# A helical minibinder for a biotin carboxyl carrier protein

The binder covers a patch of short strands and loops on the biotin carboxyl carrier protein of acetyl-CoA carboxylase from Hyphomicrobiales. This surface mixes methionine, valine and tyrosine with charged side chains.

Target sequence: PCLSRPGRRSRGDGPRSRPGPGAAPERGKTHPGAVPSPMVGTAYLRPSPEAKAFVEVGSRVEVGDKLLLIEAMKTFNEIVAPRAGTVAAIFVEDGQPVEYGEALIVIE

The starting design, 84 residues long: GDEYEYYRRYLTFLMRFLRKVLKRANSKDPEDKDDRKEIIKSLKNELKILKKLDISDFSDDLRALIKEAIEYIEEVIKILESAQ

In silico complex, binder last:
């Protein structure tokens, strides 16, 4: 007699927030690779609504490469990479308000 | 319309951030003070931009909102500078 199927994994659907690959760093300023916002404003990941984003998770960047824009009072401020590395996480979406010091992107 | 909502959303968010800044300024935690000078610099720059806005075509309500924001930012800067 054949016994034996191992039990099966859960089929539970967890709460549906953003699907993320489980490696994304937690949002906050404690991550050593976090790039914080230098100002209060509205974040945009691309130069226009139909353009490609400046970067994606997995993008390689060099110092000075454009990461995103922060818009305040009709003025766009470029946020550039402060160090070379790979984009490990992006915490903001187009049109999302951000505070001074809020982590925007992680570069590792 | 849309212009009022644009500034209202931005300024409301800024004022909420400023309340957090004032809360930290009253804190006894030494680590809460390490970015105060940078925050003052950022606020002074934003204040300069707000004061230079051409508001001649704005509605009365929007002009009042902007003037209120300017006064609040000025007050916060004074508080932060006096606490140094």
């Amino acid at each position: 007699p054949c016994l034996s199927r191992p039990g099966r994994r859960s089929r539970g659907d967890g709460p549906r927030s953003r699907p993320g690959p489980g490696a994304a760093p937690e949002r906050g300023k404690t991550h050593p690779g976090a790039v914080p916002s230098p100002m209060v404003g509205t974040a945009y990941l691309r130069p226009s609504p139909e353009a490609k984003a400046f970067v994606e998770v997995g993008s390689r960047v060099e110092v000075g490469d454009k990461l995103l824009l922060i818009e305040a009072m009709k003025t766009f401020n470029e946020i550039v990479a402060p160090r070379a590395g790979t984009v490990a996480a992006i915490f903001v979406e187009d049109g999302q308000p951000v505070e001074y010091g809020e982590a925007l992107i992680v570069i590792e | 319309g849309d212009e009022y909502e644009y500034y209202r959303r931005y300024l409301t968010f800024l004022m909420r951030f400023l309340r957090k800044v004032l809360k930290r300024a009253n804190s006894k935690d030494p680590e809460d003070k390490d970015d105060r000078k940078e925050i003052i610099k950022s606020l002074k720059n934003e204040l300069k931009i707000l004061k230079k806005l051409d508001i001649s075509d704005f509605s009365d309500d929007l002009r009042a909102l902007i003037k209120e924001a300017i006064e609040y930012i000025e007050e916060v800067i004074k508080i932060l500078e006096s606490a140094q």

All structures and outcomes here come from computation, and none was measured by experiment. Each design is compared with the parent sequence, meaning the best one so far. Mutations are always in the binder.

## F to L at position 13, E to A at position 71

F13, in helix 1, rests against target V40, P97, V98 and E99. The binder's own E71, in helix 3, makes no lasting target contact. Can I order this pair without worrying about losing binding?

No, predicted binding drops. The design has no reliable pose, so the loss cannot be traced to a contact or to either mutation.

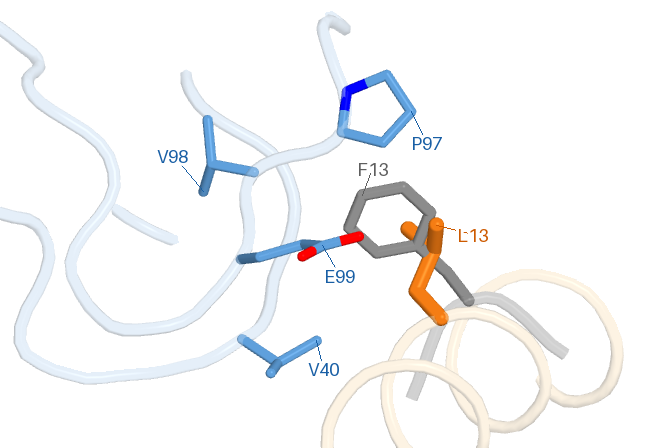
F to L at position 13 near target V40, P97, V98 and E99, with the old side chain gray, the new one orange and target residues blue. Only one of the repeated predictions is pictured each time, with dashes for its possible hydrogen bonds; the discussion ignores those that don't recur across predictions.

## K to A at position 20

K20, in helix 1, lies against target E99 and forms a salt bridge with it. What is the call: keep, cut or indifferent?

Cut; predicted binding worsens sharply, and no dependable pose emerges. Alanine has neither lysine's reach nor its charge, which suggests that the bridge helps anchor the binder.

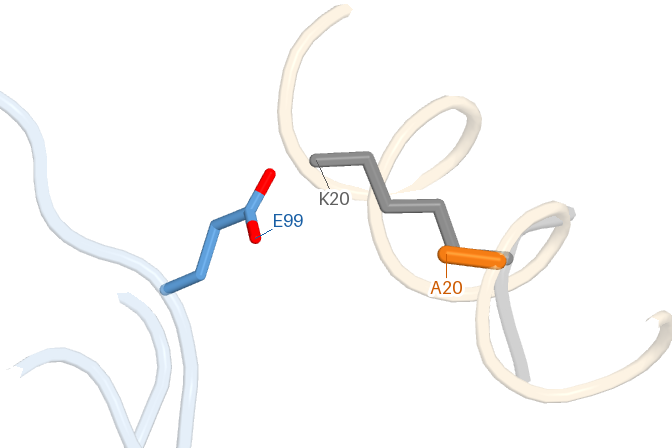
K to A at position 20 beside target E99, with the variant overlaid on the parent's pose.

## S to I at position 42

S42, in helix 2, touches target Y100. Does this design bind less well than the parent sequence?

Yes, far less well by prediction, and its placement becomes uncertain. A branched, hydrophobic side chain may not fit where the small serine sits.

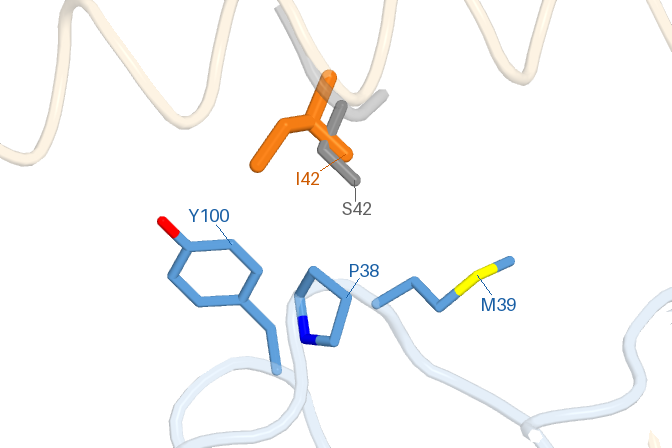
S to I at position 42 near target P38, M39 and Y100, overlaid on the parent's pose.

## F to H at position 13

The F13 ring covers target V40, P97, V98 and E99. What affinity change is expected with histidine?

None to speak of, and the parent sequence stays. H13 keeps those contacts and adds a hydrogen bond to the backbone of target V98. That bond may offset the loss of a more hydrophobic ring.

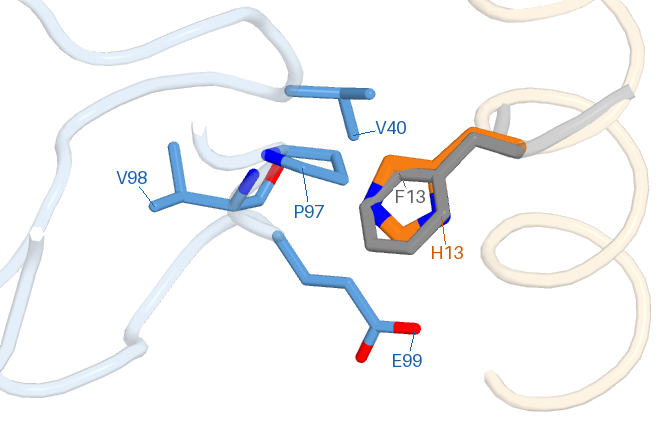
F to H at position 13 among target V40, P97, V98 and E99.

## Y to R at position 6

Y6, in helix 1, touches target E71, M73 and K74, hydrogen bonding to the side chain of the first and the backbone of the other two. Does arginine enhance affinity?

Yes, predicted affinity is greatly enhanced, and this design becomes the parent sequence. R6 trades those contacts for a salt bridge with target E71. Binder Y7 now meets target K74, and S42 hydrogen bonds to the backbone of target P38. Binder E46 and I49 leave target M73, with E46 gaining target M39. The charge pairing and this resettling probably both contribute.

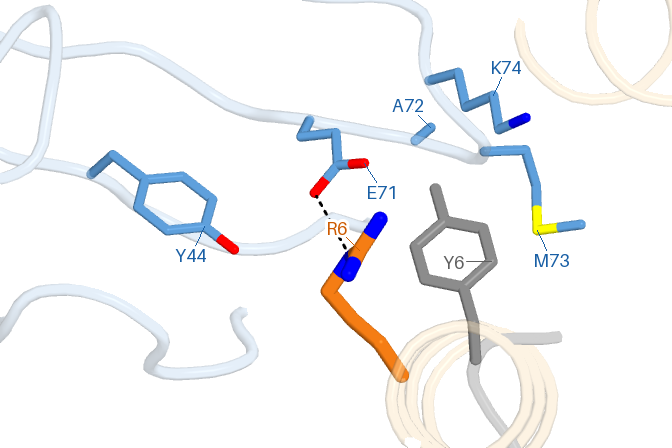
Y to R at position 6, with target Y44, E71, A72, M73 and K74.

## F to L at position 13, E to Q at position 46

F13 now touches target P97, V98 and E99. E46, in helix 2, lies against target M39 and V40 and hydrogen bonds to the V40 backbone. Can I order this pair without risking binding?

Yes, binding should improve, and both mutations carry forward. L13 touches target V40 and E99, while Q46 keeps target M39 and the backbone bond. Binder E3 gains target K74, though L14 loses target V40 and F17 loses target E99. A neutral amide may suit this nonpolar spot better than a charge, but neither mutation is tested alone.

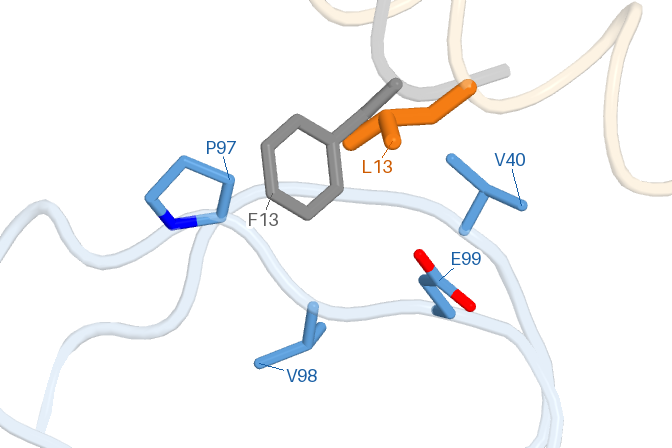
F to L at position 13, with target V40, P97, V98 and E99.

## S to I at position 42, I to A at 49, L to M at 53

S42 bonds to the backbone of target P38 and touches target Y100. I49, in helix 2, meets target A72 and T75, and the loop residue L53 meets target M73. Keep, cut or indifferent?

Cut; modelled binding is far worse, with no trustworthy pose. Isoleucine at 42 is the likeliest cause, since it was damaging alone and cannot make serine's side-chain hydrogen bond. The other mutations may add to the loss.

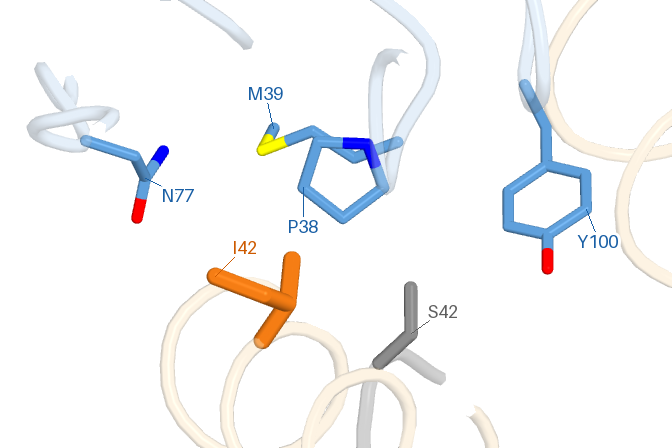
S to I at position 42 near target P38, M39, N77 and Y100.

## E to R at position 5

E5, in helix 1, has no persistent contact with the target. Does reversing its charge make the design bind less well?

No, it is predicted to bind about as well, and the parent sequence is unchanged. R5 also finds no partner, which probably explains why the charge matters so little.

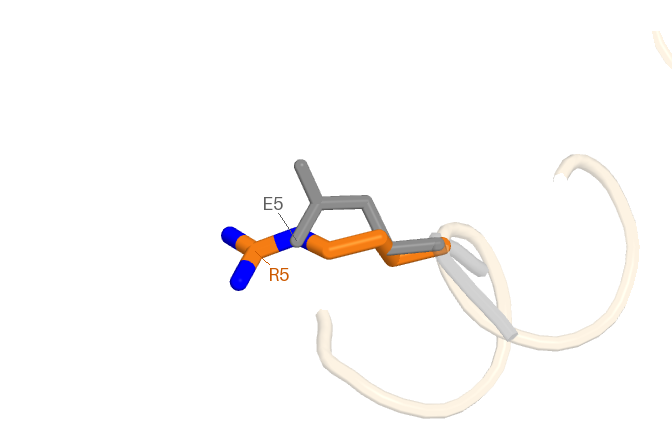
E to R at position 5, with no target residue near enough to draw.

## R to I at position 9, L to W at 13, F to M at 58

R9, in helix 1, touches target P97, and L13 touches target V40 and E99. The loop residue F58 grazes target M73. What is the expected affinity change?

A decrease. I9 and M58 hold no target contact, and W13 covers target P97, V98 and E99 but leaves V40. The larger ring may not repay what is lost, though the three effects cannot be separated.

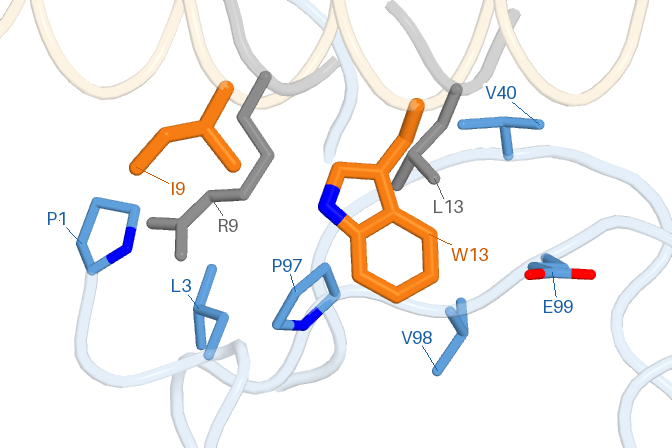
L to W at position 13 and R to I at 9, with target P1, L3, V40, P97, V98 and E99.

## Y to Q at position 10, K to N at 52, L to A at 53

Y10, in helix 1, lies across target V40, G41, A72 and M73. K52, in helix 2, has no regular partner, and L53 touches target M73. Does this design show enhanced affinity?

Yes, computed affinity rises, and all three mutations enter the parent sequence. Q10 sits against target G41 and hydrogen bonds to target T42, E71 and the backbone of E71 and M73. N52 stays clear of the target, and A53 only brushes M73. Binder R6, L11 and L13 gain target T42, M73 and P97 respectively, while E3 loses its salt bridge with target K74. The glutamine's network is a plausible source of the gain, although no design isolates it.

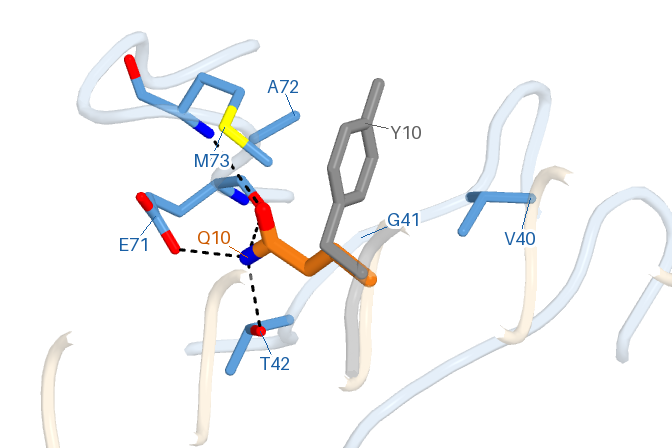
Y to Q at position 10 among target V40, G41, T42, E71, A72 and M73.

## I to L at position 39

I39, in helix 2, leans on target Y100. Can I order the leucine version without worrying about binding?

No, binding is predicted to drop. L39 still touches target Y100, binder Q10 and A53 gain target M73, and I49 gains target M39. These contacts do not explain the loss; isoleucine's shape may simply fit better.

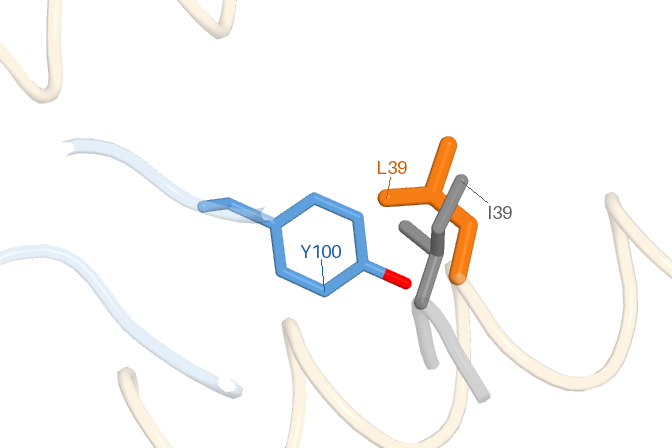
I to L at position 39 beside target Y100.

## M to F at position 15, N to S at 45, I to N at 49

M15, in helix 1, makes no stable target contact. In helix 2, N45 skims target M39 and N77, and I49 rests on target A72 and T75. Keep, cut or indifferent?

Cut; predicted binding worsens. F15 finds no partner, S45 skims only target M39, and N49 keeps target T75 but loses A72. Binder Y7 gains target E71 and Q10 gains target M73, yet reduced hydrophobic cover at 49 may outweigh both.

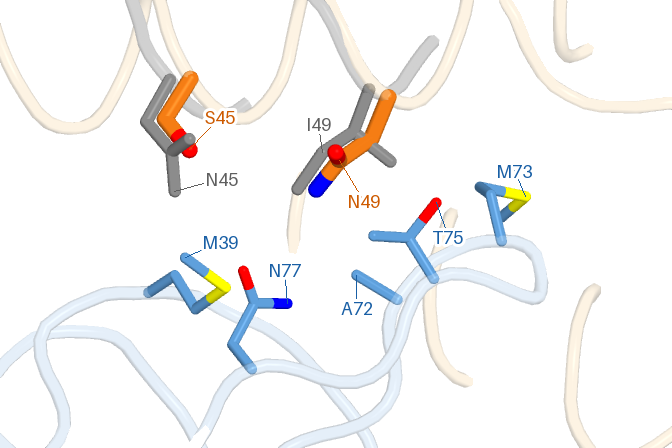
I to N at position 49 and N to S at 45, with target M39, A72, M73, T75 and N77.

## I to L at position 39, L to A at 50

I39 contacts target Y100, and L50, in helix 2, contacts target M73. Does this design bind less well than the parent sequence?

Yes, less well in the model. L39 retains target Y100. A50 loses target M73, which binder I49, A53 and I66 now touch. Leucine at 39 was unfavorable alone, so it could account for the decline.

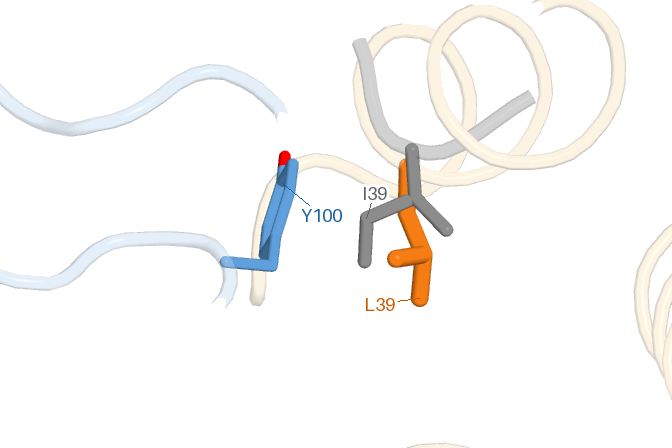
I to L at position 39 next to target Y100.

## L to Q at position 11, L to I at 14, I to Q at 39

In helix 1, L11 meets target M73 and L14 meets target V40, while I39 in helix 2 meets target Y100. What affinity change is expected?

A large decrease. I14 keeps target V40, but both glutamines lose their contacts, and the backbone of binder D54 loses its hydrogen bond to target K74. Binder E3, Y7 and I66 gain target K74, E71 and M73 respectively. Making two hydrophobic contact residues polar probably costs more than these additions return.

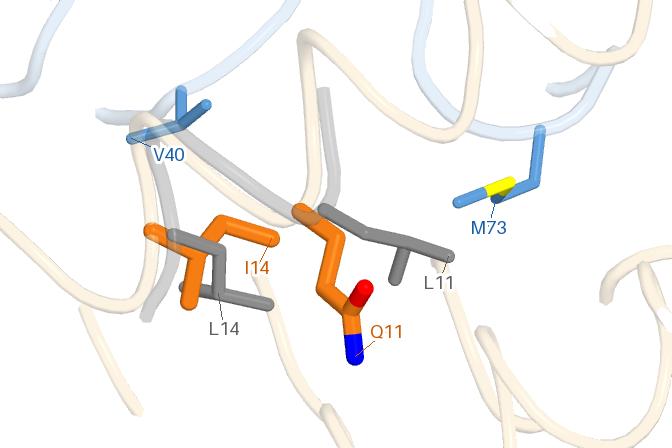
L to I at position 14 and L to Q at 11, with target V40 and M73.

## L to A at position 50

L50 sits against target M73. Does alanine alone enhance affinity over the parent sequence?

No, predicted affinity is comparable, and the parent sequence stays. A50 loses target M73, but binder I66 reaches it and Y7 hydrogen bonds to target E71, perhaps compensating. This points to position 39 as the cause of the earlier pair's decline.

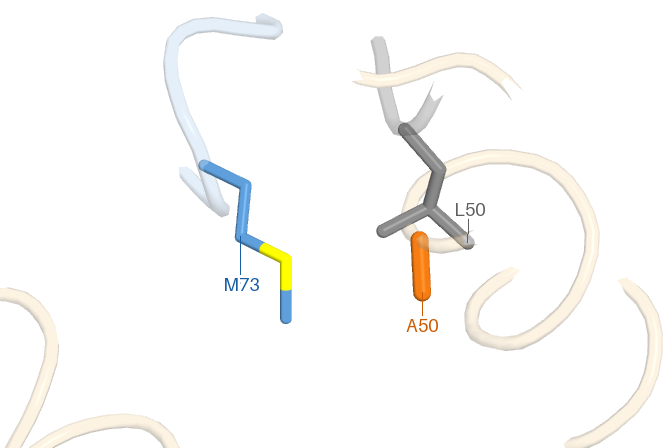
L to A at position 50 beside target M73.

## I to N at position 49, L to A at 50, R to Q at 63

I49 touches target A72 and T75, and L50 touches target M73. R63, in helix 3, has no consistent target contact. Can I order this design without losing binding?

No, predicted binding falls steeply. N49 again loses target A72, A50 touches target M73, and Q63 remains unpaired. Binder Y7 gains target E71 and I55 gains target K74, but L11 loses target M73, L13 loses target P97, and K20 loses its bridge to target E99. Both designs with N49 decline, which implicates it without isolating it.

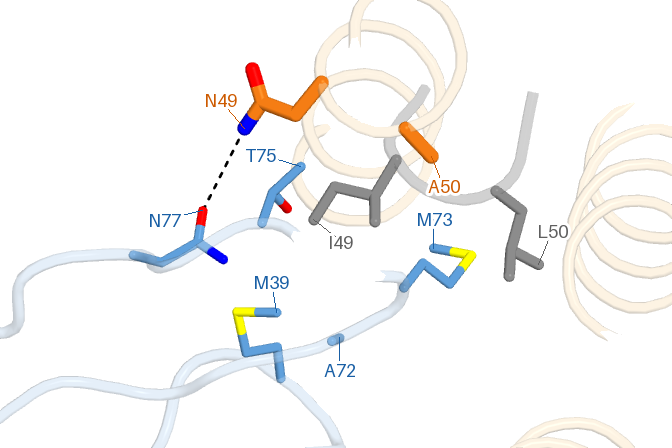
I to N at position 49 and L to A at 50, with target M39, A72, M73, T75 and N77.

## What the target wants from a binder

The best design carries Y to R at position 6, Y to Q at 10, F to L at 13, E to Q at 46, K to N at 52 and L to A at 53. It is predicted to bind far better than the start, with a confidently modelled interface.

Final sequence: GDEYERYRRQLTLLMRFLRKVLKRANSKDPEDKDDRKEIIKSLKNQLKILKNADISDFSDDLRALIKEAIEYIEEVIKILESAQ

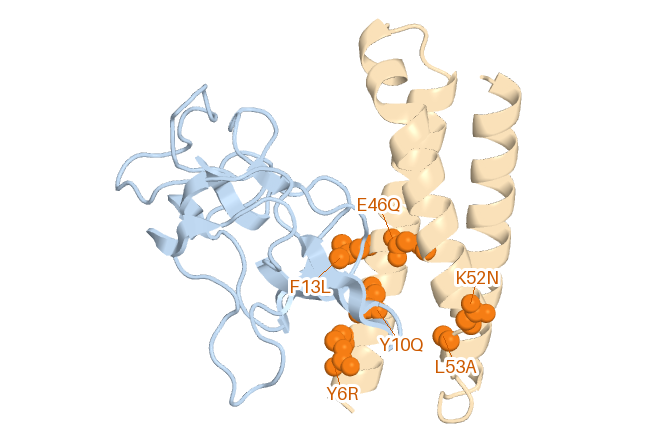
The final complex, with the target pale blue, the binder pale orange and side chains that differ from the start as orange spheres.

The predictions favor positive charges facing the target's glutamates: R6 at E71, and R16 and K20 at E99. In the binder's loop, D57 pairs with target K74. The favored design also has polar side chains that reach the target's backbone: Q10 at E71 and M73, a small S42 at P38, and Q46 at V40.

Hydrophobic residues complete the modelled interface. Binder L11 covers target M73, L13 and L14 cover target V40, F17 and I39 meet target Y100, and I49 meets target A72 and T75. Position 5 tolerates arginine and position 50 alanine, while histidine matches phenylalanine at 13 in the starting design.

The predictions argue against alanine at 20, isoleucine at 42 and even the modest switch to leucine at 39. Polar replacements at 11, 39 and 49 also look unfavorable, though that evidence comes only from combined mutations.